# Antibody Fv substitutions against an archaeal ABC transporter domain protein

The target was an archaeal oligopeptide/dipeptide ABC transporter C-terminal domain-containing protein.

Target sequence: MNMLKCVEAGCDYEETLPGHCGRPMHIEGNALWCHMGPSCKMGNPEKPPTRAIPEHHGKPMEIA

Starting Fv (heavy chain H: and light chain L:, each numbered sequentially): VH: QVQLVQSGAEVKKPGASVKVSCKAFGYTFTEYHIHWVRQAPGQGLEWVGWIFPKLGISIYAQKFQGRVTMTRDTSISTAYMELSRLRSDDTAVYYCARTESWFPFSGFAYWGQGTMVTVSS VL: DIQMTQSPSSVSASVGDRVTIACQASQSVYNDVNWYQQRPGKAPQLLIYKASTLQSGVPSRFSGSGSGTDFTLTINSLQPEDFATYYCQQVFIPPHTFGGGTKLEIK

Structure prediction before any mutation:
């Protein structure tokens, strides 16, 4: 299972990478994306289907 | 008739910078991610990063972080990759590639012809 | 980073043979694997994406299978034009790493 981790030095907080449409979302740049691509109803080319990356200590987390 | 056309070969000395261009034809440039991939002579493919031209947002493989900059000019449908502080092991063919769909993690369906960058003293 | 390990590194085969090339990911990448063909001196060409979806214009003798960590590219009835190097790639988590390649030589 893929985890997100806090980027703050000395912090060991982790949480599960959020899922959508039956599996983990992709972390790409500054956002999470549904794996379904164009088949996902979450978005379209004008409004790409992204969610904010969860934060800890006020900073976006990264893949553990 | 999607096409990516890259700038010509470059010969550089160690410590210099190189900027490779990738001009897009046959589609709406701002709607698709452009990936950069390099290949040293006789070696495999290595992913460098991507740029999303609509927003100018880019991500880089960690080994290039701090040395690579990806930019674009939407008025001429052109993406750029600049690599600084060149060393001999940066000698490679550099490709730009577009995904088959508007998501950044789909297959790389369209490739430029490649740009040979040679770094030698 | 996710490592993609291809095997074999090279293979020799005859026209008409069935060839399989394997790719193993260091962790599950679900079905987020692409396959590419690269002929000498040319840019790579997409063959397969999402592990098993054939790219438009690619001959049906190419097929892909697998999920999770183990993936296979199969070429049925090998043709002379299939002499090339083949690469797998994961696109689940950046960096979108490629396998080391498999060079296919026609006897």
């Amino acid at each position: 299972m893929n985890m997100l981790k806090c980027v703050e030095a000395g912090c060991d907080y982790e949480e599960t990478l959020p899922g959508h449409c039956g599996r983990p979302m992709h972390i790409e740049g500054n956002a999470l994306w549904c794996h379904m691509g164009p088949s996902c109803k979450m978005g379209n080319p004008e409004k790409p289907p992204t969610r904010a990356i969860p934060e800890h200590h006020g900073k976006p987390m990264e893949i553990a | 008739q999607v096409q990516l056309v890259q700038s010509g070969a470059e010969v550089k000395k160690p410590g210099a910078s190189v900027k490779v261009s990738c001009k897009a034809f046959g589609y709406t440039f701002t709607e698709y991610h452009i990936h950069w991939v390099r290949q040293a002579p006789g070696q495999g493919l290595e992913w460098v990063g991507w740029i999303f031209p609509k927003l100018g947002i880019s991500i880089y493989a960690q080994k290039f972080q701090g040395r690579v900059t990806m930019t674009r000019d939407t008025s001429i449908s052109t993406a750029y990759m600049e690599l600084s502080r060149l060393r001999s092991d940066d000698t490679a063919v550099y490709y730009c590639a577009r995904t088959e769909s508007w998501f950044p993690f789909s297959g790389f369906a369209y490739w430029g012809q490649g740009t040979m960058v040679t770094v030698s003293s | 980073d996710i490592q993609m390990t291809q095997s074999p590194s090279s293979v020799s085969a005859s026209v008409g043979d069935r060839v399989t090339i394997a790719c193993q990911a260091s962790q599950s990448v679900y079905n987020d694997v692409n396959w590419y063909q690269q002929r000498p001196g040319k840019a790579p060409q997409l063959l397969i994406y999402k592990a098993s979806t054939l790219q438009s214009g690619v001959p049906s003798r190419f097929s892909g299978s697998g999920s999770g960590t183990d993936f296979t590219l199969t070429i049925n009835s090998l043709q002379p034009e299939d002499f090339a190097t083949y690469y797998c790639q994961q696109v689940f988590i950046p960096p979108h790493t490629f396998g080391g390649g498999t060079k296919l030589e026609i006897k």

All structures and binding changes here were computed, and none was measured in an experiment.

## Step 1: L:His96 to Arg

L:His96, in CDR-L3, hydrogen-bonded to target Glu28. With Arg there, the modelled interaction became much weaker. No reliable pose emerged to show why an apparently complementary charge fared so poorly.

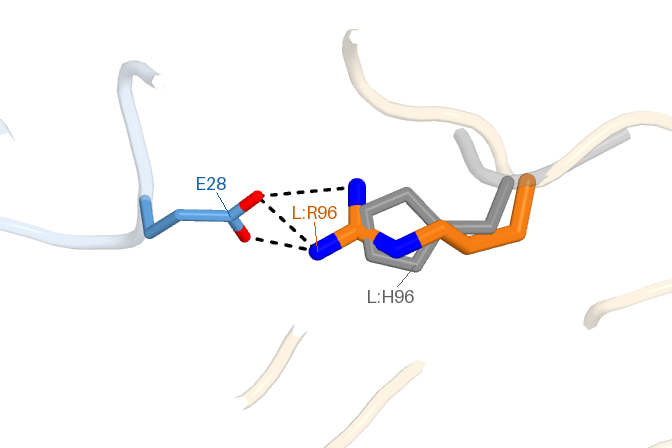
L:His96 to Arg beside target Glu28, with the old side chain gray, the new one orange and target residues blue. Here and below, any dashes link polar atoms that lie close in one sampled model; a bond that most other predictions lack is treated as absent in the text.

## Step 2: H:Phe105 to Lys

H:Phe105, in CDR-H3, rested against target His26, Glu28, Trp33 and His35. Lys greatly weakened the modelled interaction. The Fv could not be placed with confidence, but a flexible, charged chain probably suits this largely aromatic patch poorly.

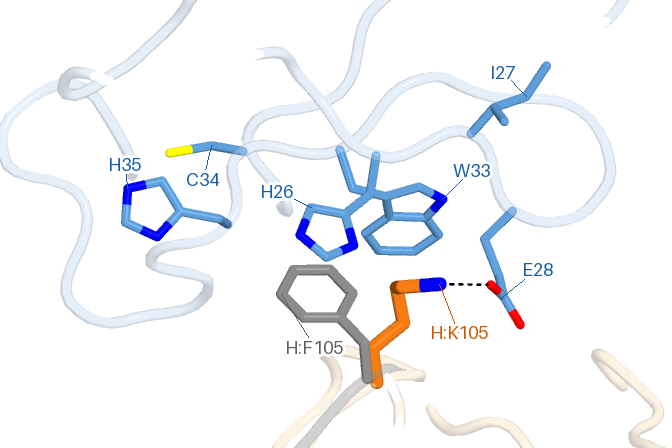
H:Phe105 to Lys among target His26, Glu28, Trp33 and His35.

## Step 3: H:Phe105 to Tyr

Tyr added a hydroxyl to the ring occupying that same patch. The modelled interaction got weaker. Tyr hydrogen-bonded to the backbone of target Cys34 but no longer lay against His35, so accommodating the hydroxyl may have shifted the ring.

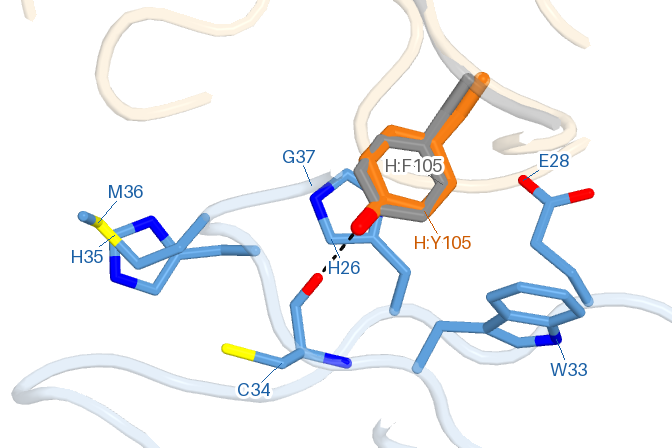
H:Phe105 to Tyr near target Trp33, Cys34 and His35.

## Step 4: H:Phe103 to Leu and L:Asp32 to Asn

H:Phe103 (CDR-H3) touched target Trp33, Gly37 and Pro38, while L:Asp32 (CDR-L1) formed a salt bridge with target Arg23 and a hydrogen bond with His26. The pair left the modelled interaction far weaker, without a dependable pose. Losing the ring, the charge or both could have been responsible.

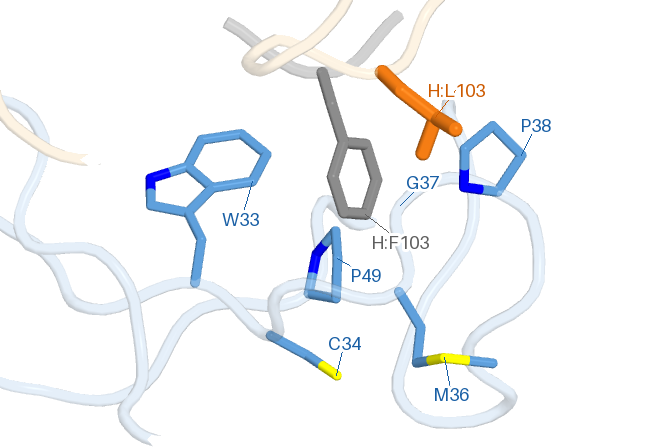
H:Phe103 to Leu, overlaid on the earlier pose, near target Trp33, Gly37 and Pro38.

## Step 5: H:Trp102 to Gly and L:Ile93 to Tyr

H:Trp102 (CDR-H3) lay across target Pro38, Asn44, Pro45, Pro48 and Pro49, and L:Ile93 (CDR-L3) touched target Ile63. The modelled interaction was about unchanged. Gly only grazed target Pro38, while Tyr reached Ile27 as well as Ile63. Either the broad Trp contact was worth little or Tyr compensated.

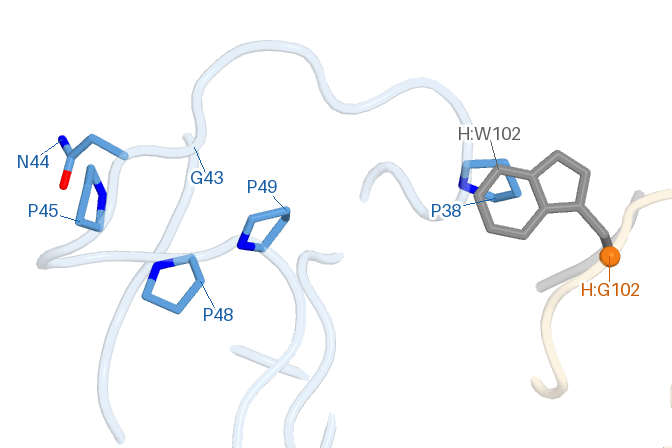
H:Trp102 to Gly beside target Pro38, Asn44, Pro45, Pro48 and Pro49.

## Step 6: H:Glu31 to Asp and L:Tyr30 to Phe

H:Glu31 (CDR-H1) sat near the similarly charged target Glu46, and L:Tyr30 (CDR-L1) leaned on target Arg23 and Pro24. The modelled interaction held steady. Asp remained near that acid and Phe kept the ring contacts, suggesting the hydroxyl was dispensable.

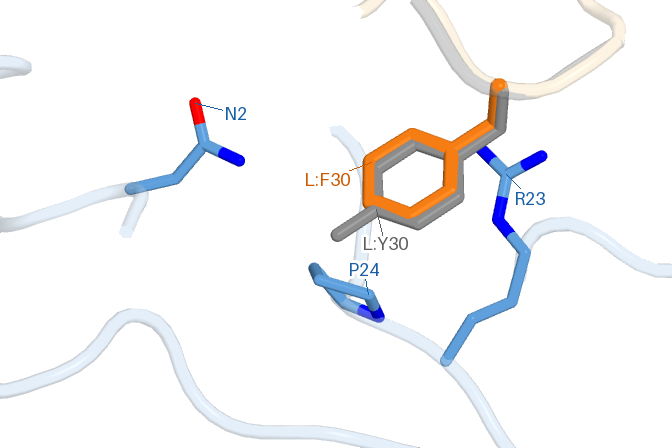
L:Tyr30 to Phe with target Asn2, Arg23 and Pro24.

## Step 7: H:Phe103 to Gly and L:Tyr30 to Phe

The same light-chain substitution now accompanied removal of the ring that touched target Trp33, Gly37 and Pro38. This weakened the modelled interaction. Gly hardly reached target Trp33, and H:Phe105 lost contact with target Glu28. Since L:Phe30 had been tolerated in step 6, the missing H:Phe103 ring was the likelier cause.

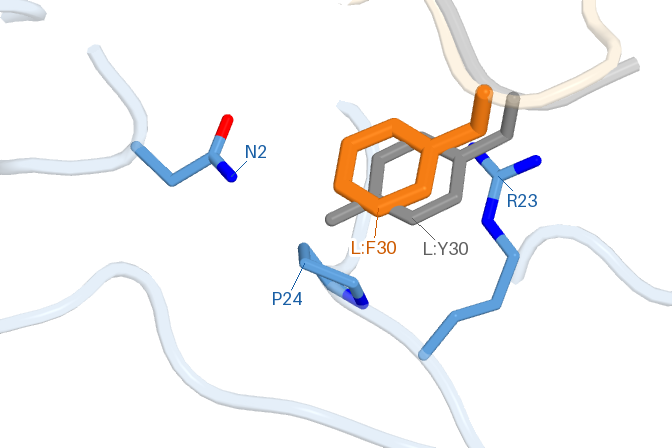
L:Tyr30 to Phe facing target Asn2, Arg23 and Pro24.

## Step 8: L:Pro94 to Thr

The running best was still the starting Fv, where L:Pro94 (CDR-L3) sat against target Glu28. Thr made the modelled interaction stronger and was carried forward.

It kept that contact and added hydrogen bonds to the backbones of target Ile27 and Gly29, the former through its own backbone. Proline lacks an amide hydrogen, so replacing it plausibly let the loop pair with the target strand. L:Ser28 and L:Tyr30 also gained hydrogen bonds to target Asn2, although H:His33 and H:Trp50 lost some packing.

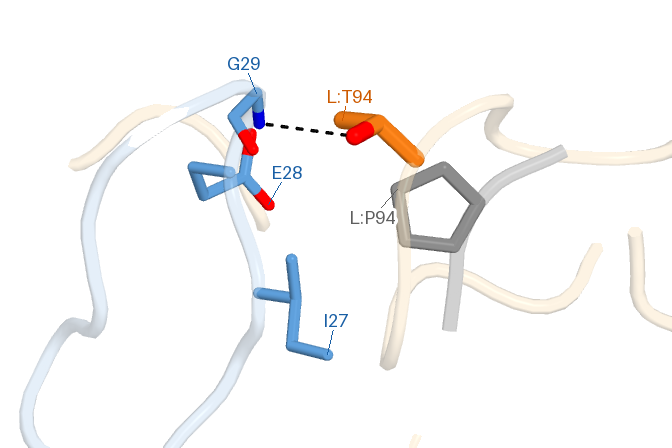
L:Pro94 to Thr alongside target Ile27, Glu28 and Gly29.

## Step 9: L:His96 to Arg

Arg again replaced the His bonded to target Glu28, now with L:Thr94 present. The modelled interaction came out far weaker. A salt bridge to target Glu28 formed, but H:Pro104 lost contact with that residue and L:Gln27 lost its bond to target Asn2. Fitting the longer side chain may have disturbed the wider interface.

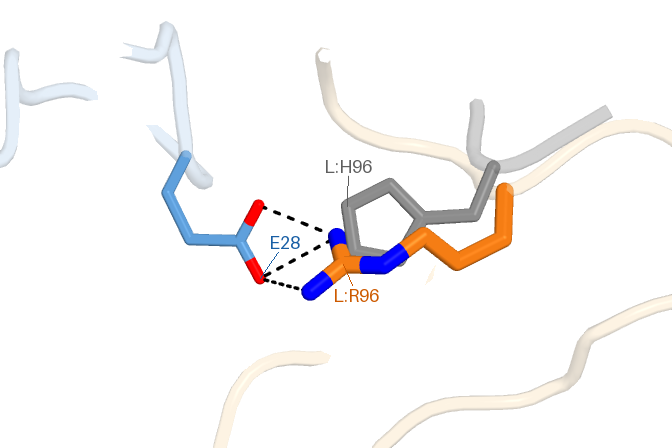
L:His96 to Arg next to target Glu28.

## Step 10: L:Thr94 to Glu

L:Thr94 ran along target Ile27, Glu28 and Gly29. Glu sharply weakened the modelled interaction. The bond to target Gly29 survived, but backbone pairing with Ile27 disappeared both here and at L:Phe92. Repulsion from target Glu28 probably pushed the loop out of position.

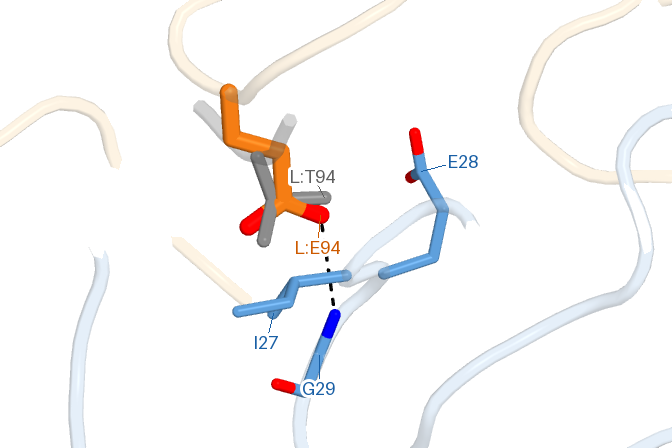
L:Thr94 to Glu against target Ile27, Glu28 and Gly29.

## Step 11: L:Asp32 to Lys

This substitution reversed the charge that engaged target Arg23 and His26. A much weaker modelled interaction followed, and the pose was uncertain. Lys presumably turned an attraction to target Arg23 into repulsion, consistent with step 4, which also removed this acid.

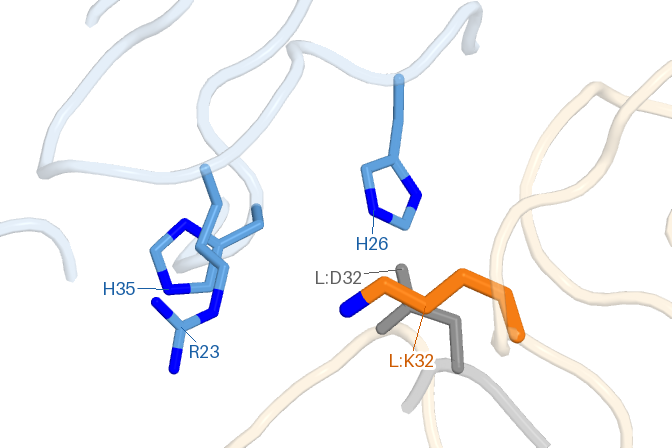
L:Asp32 to Lys near target Arg23, His26 and His35.

## Step 12: H:Trp102 to Gly and L:Tyr30 to Trp

H:Trp102 covered the target's proline-rich stretch, while L:Tyr30 hydrogen-bonded to target Asn2 and touched Arg23 and Pro24. Together the substitutions strengthened the modelled interaction, and both joined the running best.

L:Trp30 kept those contacts, H:Gly102 merely brushed target Pro38, and L:Lys50 was no longer close to the positive target Arg23. A larger light-chain ring or a less crowded CDR-H3 could have helped, but neither substitution was tested alone.

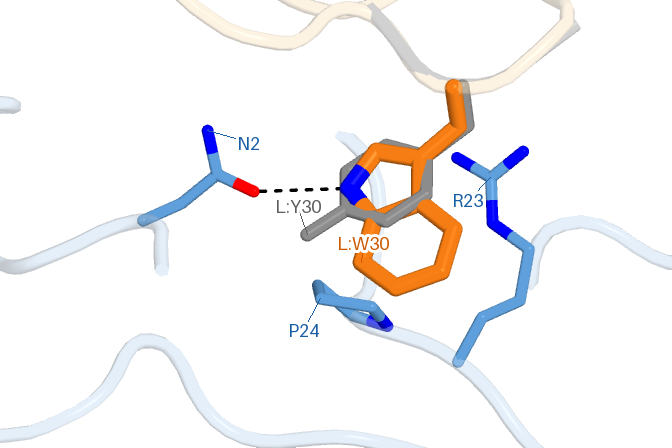
L:Tyr30 to Trp beside target Asn2, Arg23 and Pro24.

## Step 13: H:Gly107 to Pro

H:Gly107, in CDR-H3, had no consistent contact with the target. With Pro the modelled interaction grew stronger, and this became the running best. Pro made no lasting contact either, and L:Lys50 returned near target Arg23, so contacts did not explain the gain. Proline may have stiffened the loop carrying H:Phe103 and H:Phe105.

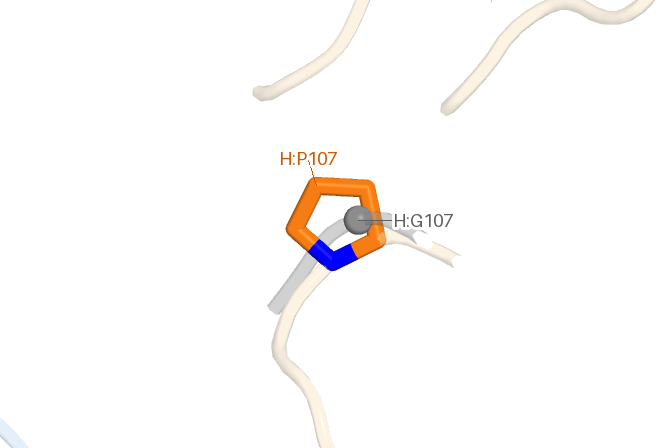
H:Gly107 to Pro, with no target residue near enough to draw.

## Step 14: L:His96 to Arg

L:His96 still hydrogen-bonded to target Glu28 when Arg was tried in this background. The modelled interaction stayed about the same, and His was retained. Arg formed the salt bridge without the losses of step 9, although H:Ile59 lost contact with target Glu28. Its cost apparently depended on the surrounding loops.

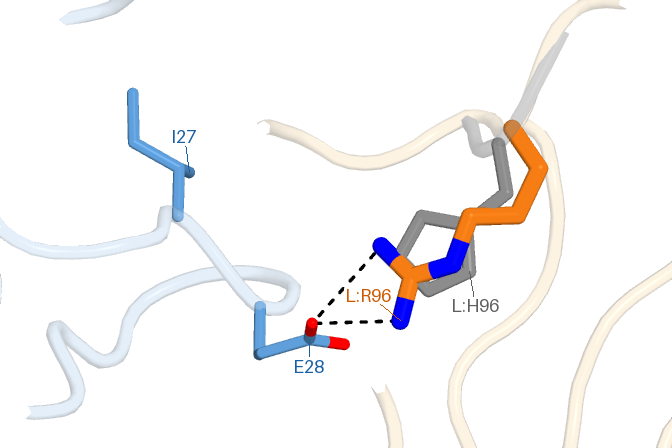
L:His96 to Arg with target Ile27 and Glu28.

## Step 15: L:Thr94 to Val

Val, similar in shape but without a hydroxyl, replaced the Thr bonded to target Ile27 and Gly29. There was no appreciable change in the modelled interaction, and Thr stayed. Val lost the bond to target Gly29 but kept the backbone pairing with Ile27, suggesting that this pairing mattered more in step 8.

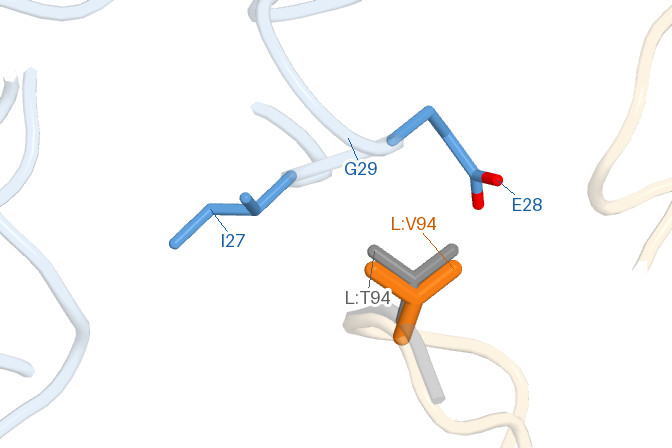
L:Thr94 to Val along target Ile27, Glu28 and Gly29.

## Step 16: H:Trp50 to Asn and L:Ile93 to Trp

H:Trp50 (CDR-H2) hydrogen-bonded to target Glu28, and L:Ile93 touched target Ile27 and Ile63. The modelled interaction became far weaker. Asn made no stable contact, while L:Trp93 additionally reached target Asn2 and Leu17, and L:Gln27 lost its bond to Asn2. The missing bonds, crowding by Trp or both may have outweighed the extra packing.

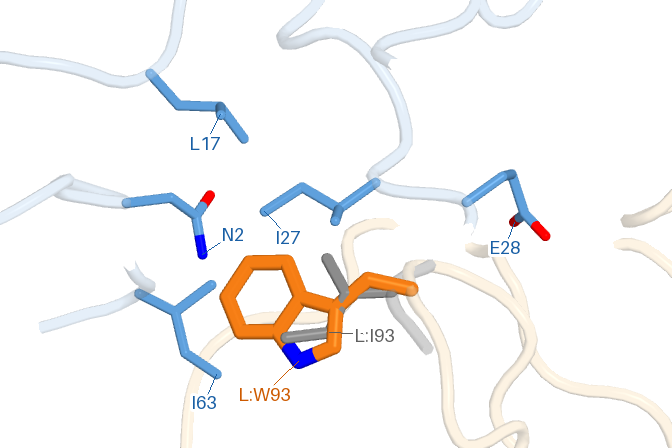
L:Ile93 to Trp among target Asn2, Leu17, Ile27 and Ile63.

## Step 17: H:Phe105 to Leu

H:Phe105 still contacted target His26, Glu28, Trp33 and His35. Leu gave a weaker modelled interaction. It reached only target His26, so hydrophobicity without a broad, flat ring seemed insufficient.

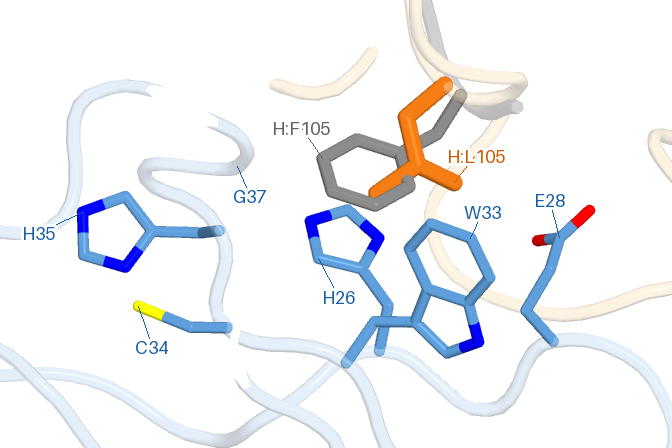
H:Phe105 to Leu near target His26, Glu28, Trp33 and His35.

## Step 18: H:Phe105 to Arg

Arg replaced the ring in that same patch, and the modelled interaction weakened greatly. It hydrogen-bonded to the backbone of target His35 but lost the ring's packing and brought positive charge near target Arg23. L:Asp32 also lost its hold on target His26. As with Lys, charge probably compounded the loss of the ring.

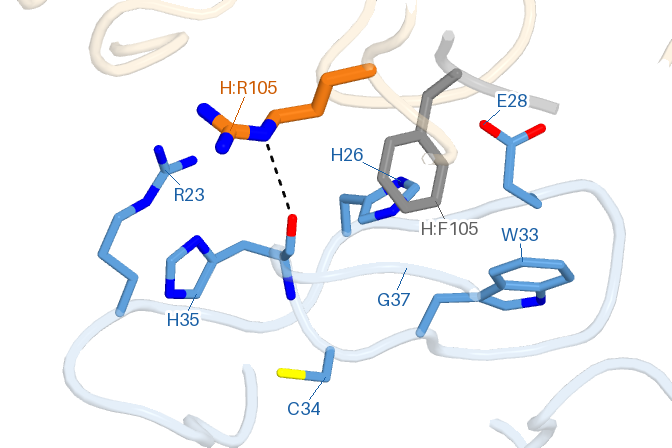
H:Phe105 to Arg among target Arg23, His26, Trp33 and His35.

## The overall best design

The step 13 design ranked highest, with a much stronger modelled interaction than the start. It carried L:Pro94 to Thr, H:Trp102 to Gly, L:Tyr30 to Trp and H:Gly107 to Pro.

Its sequence: VH: QVQLVQSGAEVKKPGASVKVSCKAFGYTFTEYHIHWVRQAPGQGLEWVGWIFPKLGISIYAQKFQGRVTMTRDTSISTAYMELSRLRSDDTAVYYCARTESGFPFSPFAYWGQGTMVTVSS VL: DIQMTQSPSSVSASVGDRVTIACQASQSVWNDVNWYQQRPGKAPQLLIYKASTLQSGVPSRFSGSGSGTDFTLTINSLQPEDFATYYCQQVFITPHTFGGGTKLEIK

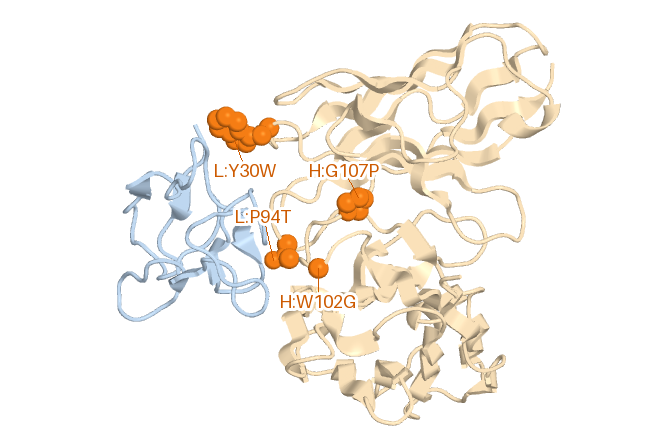
The whole complex, with the target pale blue, the Fv pale orange and the substituted side chains as orange spheres.

## What this target wants from a binder

The predictions favored an interface centred on the target's His26 to Glu28 strand and Trp33. Thr or Val at L:94 allowed backbone pairing with target Ile27, alongside L:Phe92, while H:Trp50 and L:His96 hydrogen-bonded to target Glu28. Phe was preferred at H:105 and probably at H:103, as was Asp at L:32, facing target Arg23. Each aromatic residue tried at L:30 appeared acceptable, with Trp doing best in combination with H:Gly102. Pro at H:107 helped without steady target contact.

The predictions disfavored positive charge at H:105 or L:32, and Glu or Pro at L:94. Even Tyr or Leu at H:105 carried a cost, and Arg at L:96 was at best neutral despite its salt bridge.